A two-helix minibinder against tax1-binding protein 3-like isoform X1

A methionine on a helix of the target, tax1-binding protein 3-like isoform X1 from Deuterostomia, sits where the starting 67-residue binder turns from its first helix into its second. The structures and binding effects described here may be plausible, but all are computed and none is measured.

Target sequence: MTSMLDPATGVPFIEVNVYKDGTRLGFSVAGGIDQDSAKNPFVKNDQGIFVSKIAPEGPAASAGLQVADKILEVNGYDLTMATHRHAVKILTKEKYTMLKMKILQLYDSMTVLRMIKSTIQEKALTSASMHKCGANSWMY

Starting binder: NPPPGDTWGRRMMPILESAYRTARRRVTSKKNKKEAEELLKEGREELKKIIAEEDEEEARKRAAANQ

In silico complex, binder last:
């Protein structure tokens, strides 16, 4: 895969072609401007559309998508300011047999895994801190 | 009995597992393969605790709503 720079923004991206298997894409998305950005497990305060799951041995996996990839564009449609629902509508248009996707892929796969583990650990430590600070003082 | 809710911990479990599978497929060094396995194991353990806490809280909220 060869990264390119968006001449308007300087943001690096790669192009990925996902060929549907019937109607199946083999990935899920999270995010959208209509979603709470605190729910984004990948990039804090980013409401973009991110790949959240990759089906093993499916079209997305074969095309080189990975969890935490940010989807910038699909078949010419800009998704950087899309709602979740609009992104899903574009991704699942029946007339598309192939999705040509522009992806921001800042991290290798080990870094993504470490980031997810760190997010989980931070959540767990916050709960443990509240318990250690005296459950009686915050559990009313 | 209503089903378990769609909670943060339950959403994160498949995300963690998917990231592991991608990493496991792409990494070649024995060190990185071992690290990926450790990250998955530790993440699952922490998520199980988080999910248990979330389930208890949802059960308390349901009981309170039913009086």
């Amino acid at each position: 895969m060869t990264s390119m720079l968006d001449p308007a923004t300087g943001v690096p991206f790669i192009e990925v072609n996902v060929y549907k298997d019937g109607t199946r894409l083999g990935f899920s998305v999270a995010g959208g401007i209509d979603q709470d950005s605190a729910k984004n497990p990948f990039v804090k305060n980013d409401q973009g559309i991110f790949v959240s799951k990759i089906a093993p041995e499916g079209p997305a996996a074969s095309a080189g998508l990975q969890v935490a990839d940010k989807i910038l564009e699909v078949n010419g449609y800009d998704l950087t300011m899309a709602t979740h629902r609009h992104a899903v509508k574009i991704l699942t248009k029946e007339k598309y047999t192939m999705l040509k996707m522009k992806i921001l892929q800042l991290y290798d796969s080990m870094t993504v895994l470490r980031m997810i583990k760190s997010t989980i650990q931070e959540k767990a430590l916050t709960s443990a801190s509240m318990h250690k600070c005296g459950a009686n003082s915050w559990m009313y | 009995n209503p089903p378990p809710g769609d909670t943060w911990g339950r959403r994160m479990m498949p995300i963690l597992e998917s990231a592991y599978r991608t990493a496991r497929r792409r990494v070649t060094s024995k060190k990185n393969k071992k690290e990926a396995e450790e990250l998955l194991k530790e993440g699952r353990e922490e998520l199980k605790k988080i999910i248990a806490e979330e389930d208890e809280e949802e059960a308390r909220k349901r009981a309170a709503a039913n009086q």

That methionine is target M110, and its helix continues through L113, R114, I116, K117 and I120. Both binder helices lie against it, and the first also reaches a target strand at S52 to I54 and a loop at G64 to V67. Each trial mutates the reference, the best binder so far, which is initially the starting design.

Trial 1, W8->H/I15->V/A19->W/E46->Y, is predicted to weaken binding greatly. In the reference, binder W8 rests on target T119, I120 and K123, binder I15 on target F42 and S52, and binder A19 on target V67 and L113. The variant has no reliable placement. Shrinking two hydrophobic side chains while putting tryptophan in an alanine's space could spoil the fit.

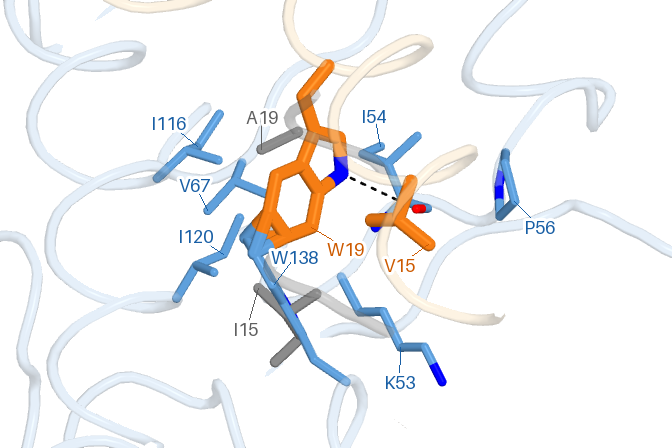
A19->W and I15->V near target I54, V67 and I116, with old side chains gray, new ones orange and target residues blue. Each close-up shows one of several predicted models, with close polar atoms joined by dashes; the discussion ignores those that don't recur across predictions.

With R25->K/G43->S/L47->H in trial 2, predicted affinity falls sharply. Binder R25 and G43 only graze the target, whereas binder L47 lies against target I120. A polar histidine is probably a poor partner for that isoleucine, though the modelled complex is too uncertain to show it.

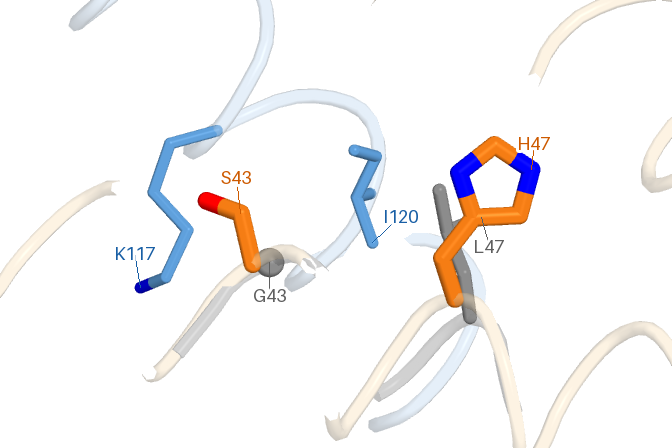
G43->S and L47->H overlaid on the reference pose, beside target K117 and I120.

Trial 3, I15->L/S18->E/R26->V/L47->F, is expected to reduce affinity substantially. Binder S18 and R26 normally hydrogen bond to the target backbone at I54 and G64. Glutamate cannot donate such a bond as serine does, nor can a valine side chain. No dependable pose emerges, so these losses cannot be weighed against the reshaping of positions 15 and 47.

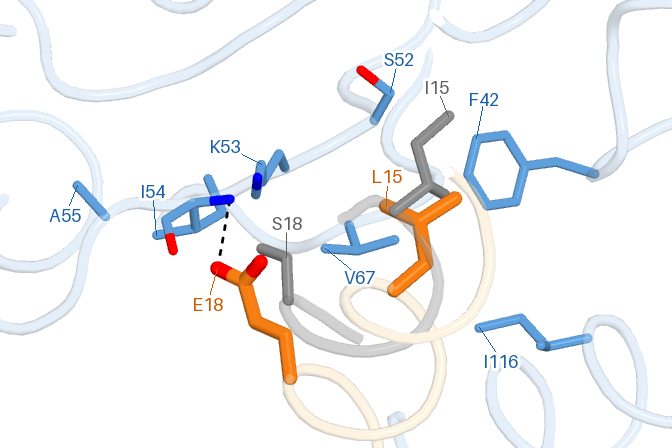
I15->L and S18->E near target F42, S52, K53 and I54.

In trial 4, E35->D/L39->Y/E46->K/L47->Y is predicted to weaken binding severely, leaving the pose unresolved. In the reference, binder E35 forms a salt bridge with target R114, and binder L39 nestles among target L113, R114 and K117. Aspartate has less reach, the tyrosines may crowd the facing helix, and a lysine adds positive charge near an already basic surface.

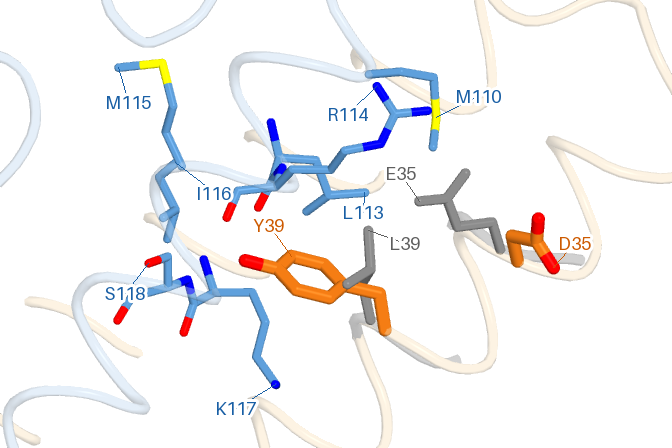
L39->Y and E35->D overlaid on the reference pose, near target M110, L113, R114 and K117.

Trial 5 tests L16->K/R25->W/E35->H/E46->I, and predicted affinity drops steeply. Binder L16 ordinarily covers target I116 and I120, so lysine would bring a charge into a hydrophobic patch. Histidine at 35 also gives up the acid that pairs with target R114. Both explanations are inferences, since the variant cannot be placed with confidence.

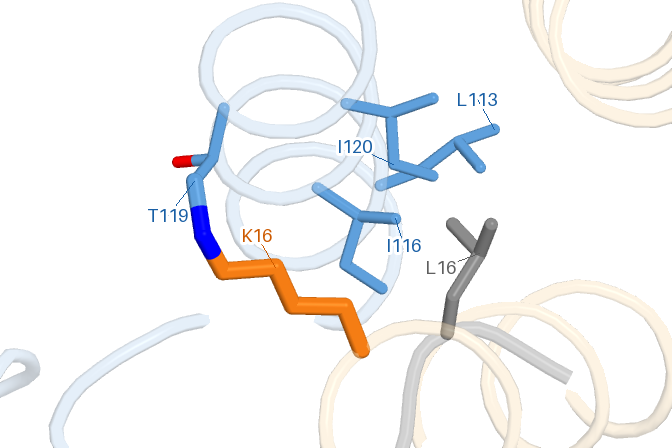
L16->K near target L113, I116 and I120.

I15->F/A19->I/L39->R, trial 6, is expected to reduce affinity by a wide margin. All three positions already fit against the target, and each receives a larger side chain. Arginine at 39 would also face the like charges of target R114 and K117. Crowding and repulsion are plausible, but there is no trustworthy structure to check.

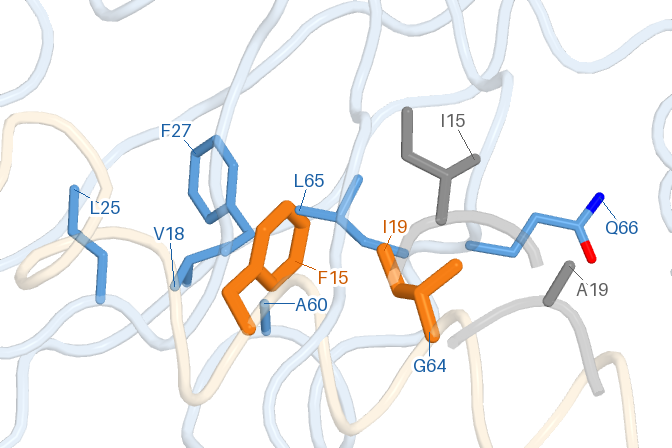
I15->F and A19->I overlaid on the reference pose, with target F27, G64, L65 and Q66 among the residues drawn.

For trial 7, S18->Y/R26->S/A36->I, predicted affinity falls. Binder Y18 spreads over target I54, P56 and A61 and hydrogen bonds to the backbone of L65, while binder S26 bonds to target S109. Binder I36 adds target L113 to its M110 contact. However, the original backbone bonds are gone, and binder W8, P14 and Y20 lose touch with target T119, K53 and L113, respectively. The local gains seem to cost fit elsewhere.

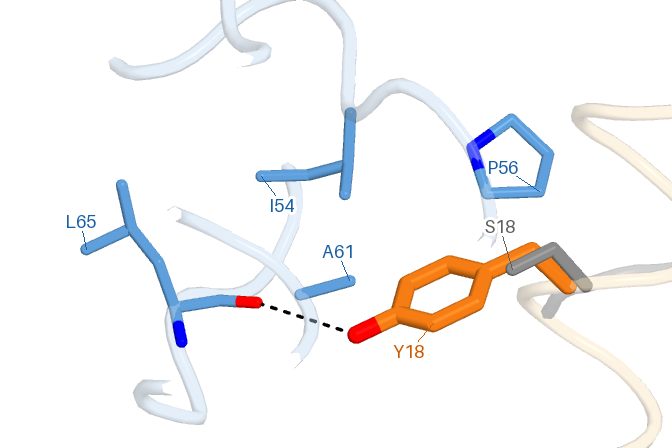
S18->Y near target I54, P56, A61 and L65, with the reference binder overlaid on the new pose.

Trial 8, E35->D/A36->L/I50->P/E53->K, is predicted to weaken binding drastically and yields no credible pose. Binder E35 and A36 both sit on target M110 in the reference, and binder I50 meets target K123 and A124. Proline probably disrupts the second helix, although the changes beside the methionine may contribute.

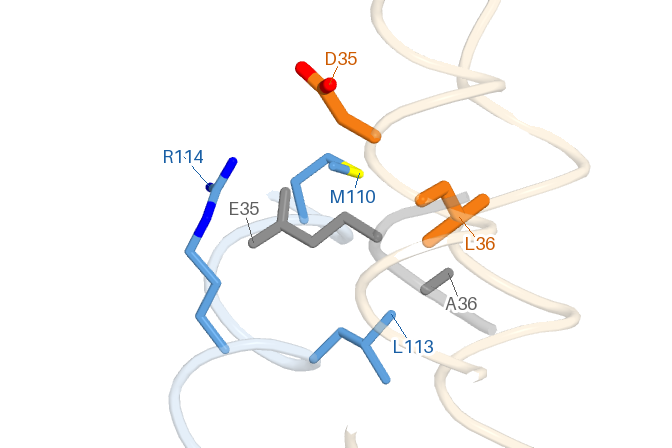
A36->L and E35->D beside target M110, L113 and R114.

R25->A/E35->Q/E42->F leaves predicted affinity about the same in trial 9. Binder Q35 stays on target M110 and replaces the R114 salt bridge with a hydrogen bond. Binder F42 trades a salt bridge with target K117 for packing against K117 and Q121, and binder A25 has no lasting contact. The charge pairs appear replaceable when the new side chains still reach their partners.

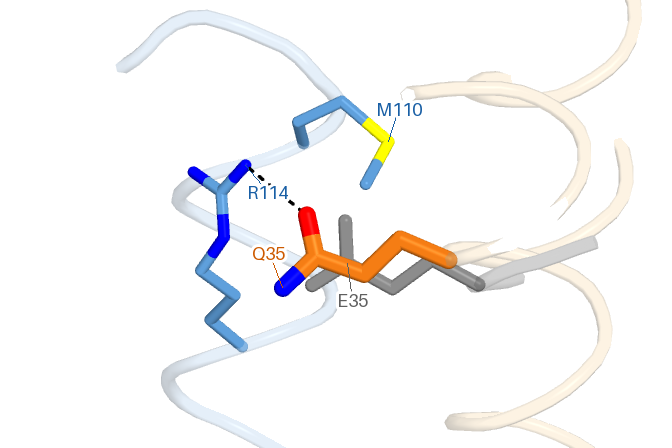
E35->Q beside target M110 and R114.

In trial 10, A19->R/R25->D/I50->V is expected to reduce affinity. Binder V50 keeps the isoleucine's contacts, and binder D25 stays off the target. Binder R19 exchanges target V67 and L113 for V112, I116 and a hydrogen bond to Q66. The pose shifts, and binder S18 loses its backbone bond while binder P14 and Y20 lose packing. Making room for arginine may displace the first helix.

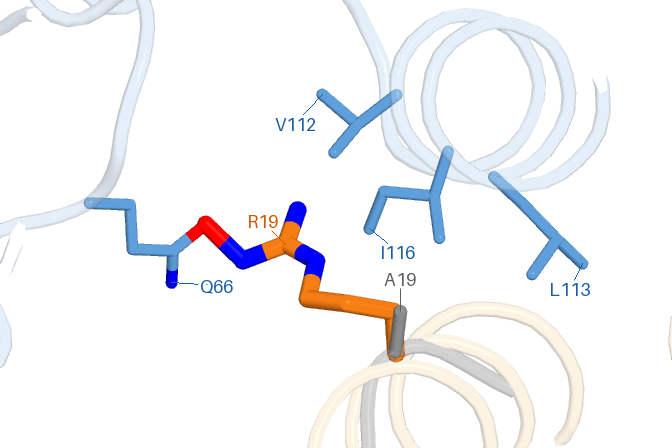
A19->R near target Q66, V112, L113 and I116, with the reference binder overlaid on the new pose.

Trial 11 introduces L16->Q/S18->E/A19->S/R21->M, with a large fall in predicted affinity. Polar groups replace the hydrophobic side chains facing target I116, I120, V67 and L113, and the serine that bonds to target I54 is removed. Burying polar groups without partners is costly, a likely explanation that the uncertain pose cannot confirm.

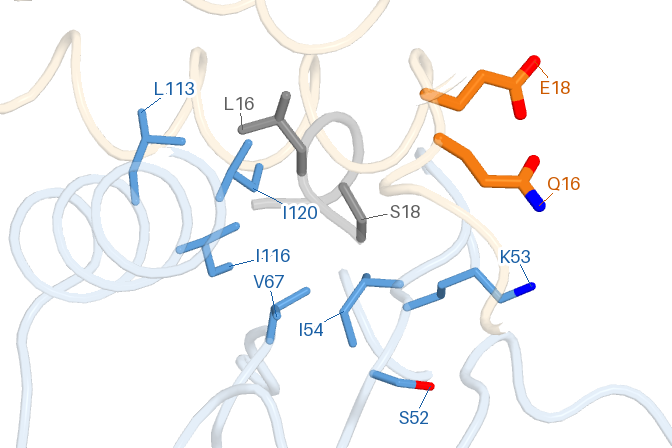
L16->Q and S18->E overlaid on the reference pose, near target K53, I54, I116 and I120.

I15->V/S18->F/A36->I is predicted to weaken binding in trial 12. Binder V15 leaves target F42 and S52 and only brushes I116. Binder F18 covers target I54, P56 and A61 without a hydrogen bond, and binder I36 again touches target M110 and L113. Binder W8, P14 and Y20 lose the same contacts as in trial 7, suggesting that bulk at 18, 36 or both unsettles the interface.

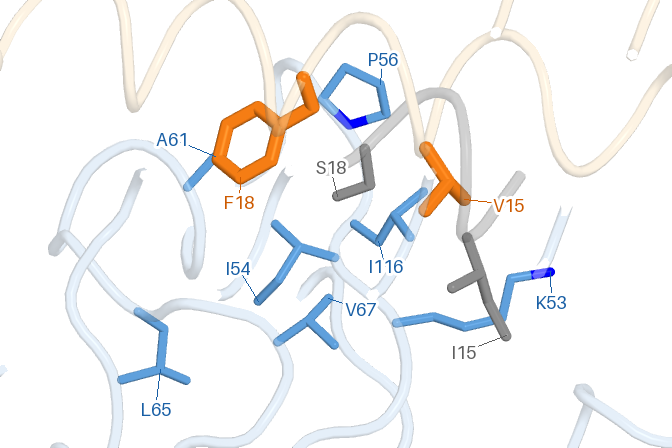
S18->F and I15->V near target I54, P56, A61 and I116.

Trial 13, N32->D/G43->S/I50->L, is expected to leave affinity essentially unchanged. Binder D32 stays on target M110, binder S43 remains marginal, and binder L50 keeps target K123 but not A124. Binder L16 and A19 lose contact with target I120 and L113 at little apparent cost. Tolerance of G43->S here points toward L47->H in trial 2, without isolating it.

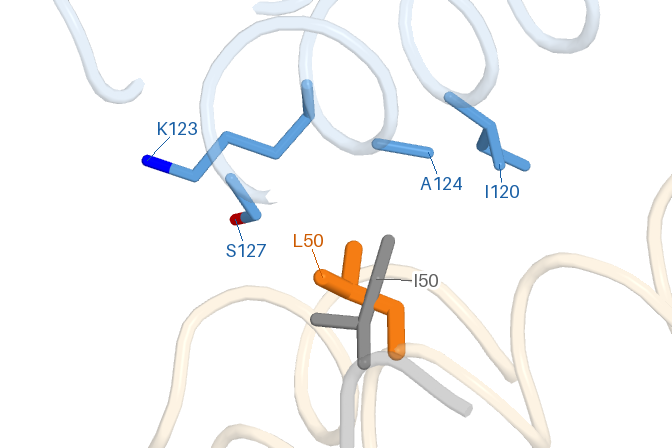
I50->L near target I120, K123, A124 and S127.

With R26->L/E42->A/E46->V/L47->F in trial 14, predicted affinity falls heavily, and no pose is convincing. The new side chains can neither bond to the backbone of target G64 nor pair with target K117. Phenylalanine again replaces the leucine on target I120, where a ring may fit poorly.

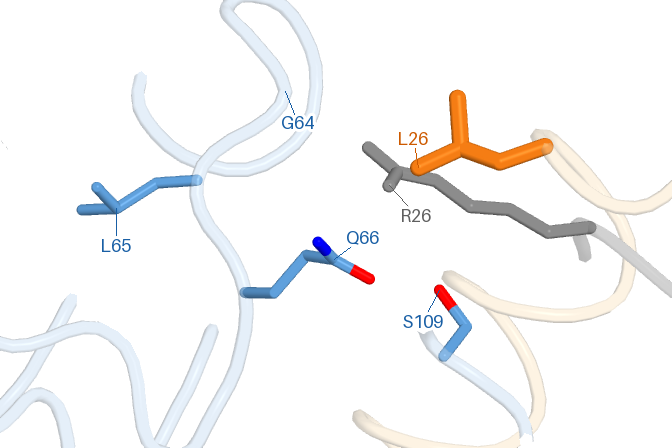
R26->L near target G64, L65, Q66 and S109.

Trial 15, W8->D/Y20->N/R25->V/A36->Y, is expected to reduce affinity greatly. Small polar residues replace the binder rings that cover target I120 and L113, while a tyrosine takes an alanine's place against target M110. Lost hydrophobic contact and crowding could both matter, but the variant's placement is too doubtful to tell.

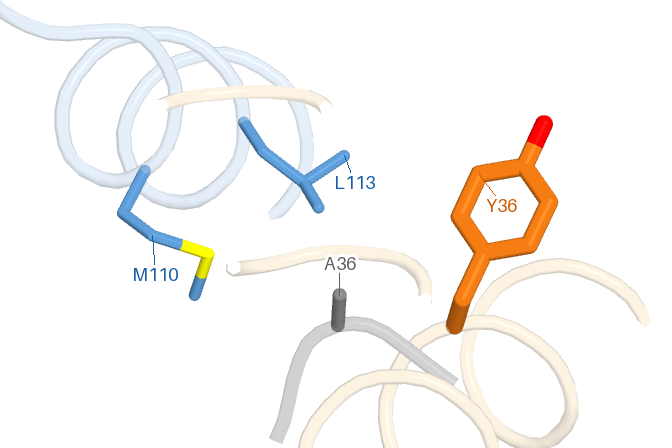
A36->Y overlaid on the reference pose, beside target M110 and L113.

In trial 16, G9->A/R21->E/T22->V/E46->L is predicted to strengthen binding. Binder L46 settles on target I120 and Q121, where the glutamate had only slight contact, and binder V22 adds target I54 to its Q66 contact. Binder R25 and R26 gain target E57 and Q66, while binder E21 leaves target P56 and binder A19 leaves target L113. Binder A9 is off the interface but may steady its helix. Added hydrophobic packing is a reasonable explanation, though no mutation is isolated. All four carry forward as the new reference.

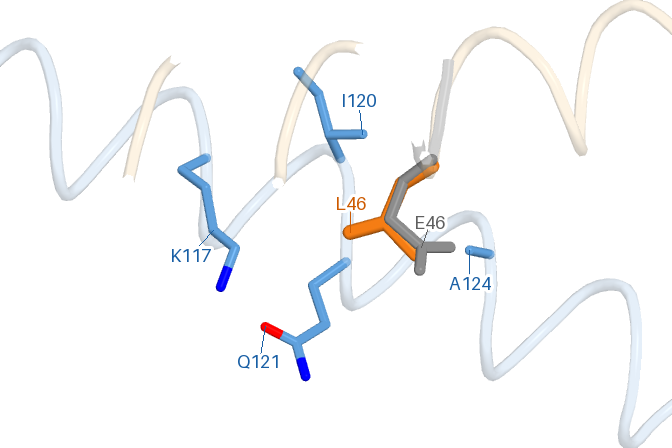
E46->L near target K117, I120, Q121 and A124.

Predicted affinity falls in trial 17, Y20->F/V22->F/E42->D. Binder F20 stays on target L113, but binder F22 moves off target I54 to lie on L65, Q66 and S109. Binder R26 loses its bond to the target G64 backbone, and binder A19 and R25 lose target V67 and E57, perhaps displaced by the ring at 22. The shorter binder D42 gives up the salt bridge to target K117 with nothing in exchange.

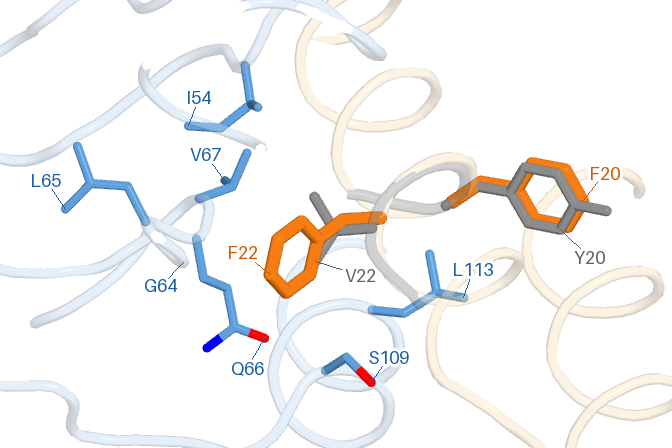
V22->F and Y20->F near target I54, L65, Q66, S109 and L113.

Trial 18, D6->E/R25->A/E53->I, is expected to enhance affinity. Binder I53 rests on target S127, which the glutamate only skimmed, and binder L46 now also reaches target A124. Binder position 6 stays clear of the target, and binder A25 gives up packing on target P56 and a salt bridge with E57. Closer packing along the second helix may outweigh that loss. This variant becomes the reference.

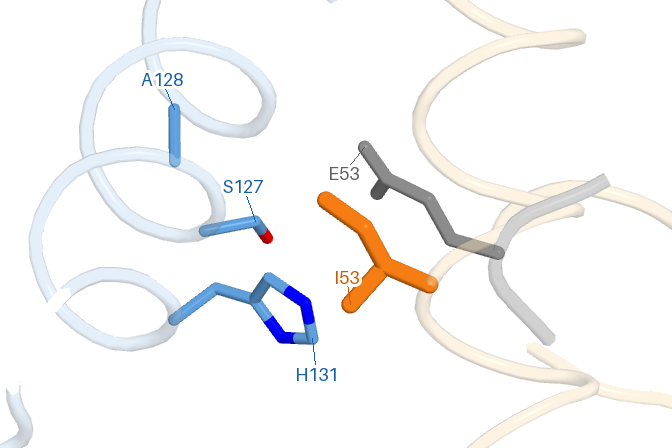
E53->I near target S127, A128 and H131.

K31->E/K48->E/K49->E, trial 19, makes no appreciable difference to predicted affinity. None of these binder positions holds a contact with the target before or after, which probably explains why reversing their charges matters so little. The reference is retained.

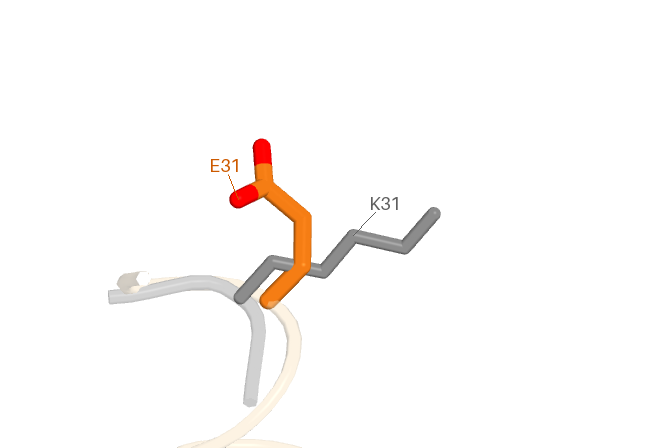
K31->E, with no target residue close enough to be drawn.

The best design is that of trial 18, carrying D6->E/G9->A/R21->E/T22->V/R25->A/E46->L/E53->I. Its interface is modelled with confidence, and it is predicted to bind far more strongly than the starting design.

Final binder: NPPPGETWARRMMPILESAYEVARARVTSKKNKKEAEELLKEGRELLKKIIAIEDEEEARKRAAANQ

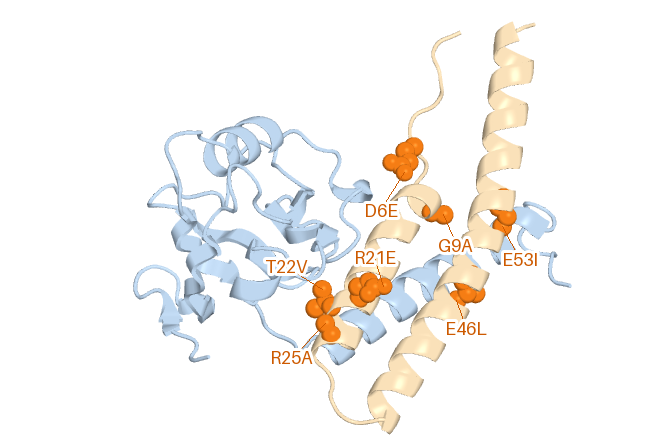
The final complex, with the target pale blue, the binder pale orange and side chains that differ from the start as orange spheres.

The predictions favor a continuous hydrophobic face along the target helix, although every trial combines mutations and individual preferences remain inferences. Binder W8, L16 and L47 gather around target I120, while binder Y20 and L39 cover target L113. Aliphatic side chains such as binder L46, I50 and I53 extend that face toward target A124 and S127.

Along the first helix, the predictions favor close fit: binder I15 on target F42 and S52, a small A19 against target V67, and a compact V22 on target I54 and Q66. Binder S18 and R26 supply hydrogen bonds to the target backbone, at I54 and L65 in the final model. Beside target M110, alanine is the preferred residue at binder position 36. Binder 35 and 42 need enough length to reach target R114 and K117; glutamates serve, as does the combination of glutamine and phenylalanine.

The changes to avoid are those that accompany weaker predicted binding: bulk at binder 18, 19, 22 or 36, polar replacements at 8, 16 or 19, arginine or tyrosine at 39, rings at 47, loss of R26, and proline within the second helix. Outward positions such as binder 31, 48 and 49 appear free to take either charge.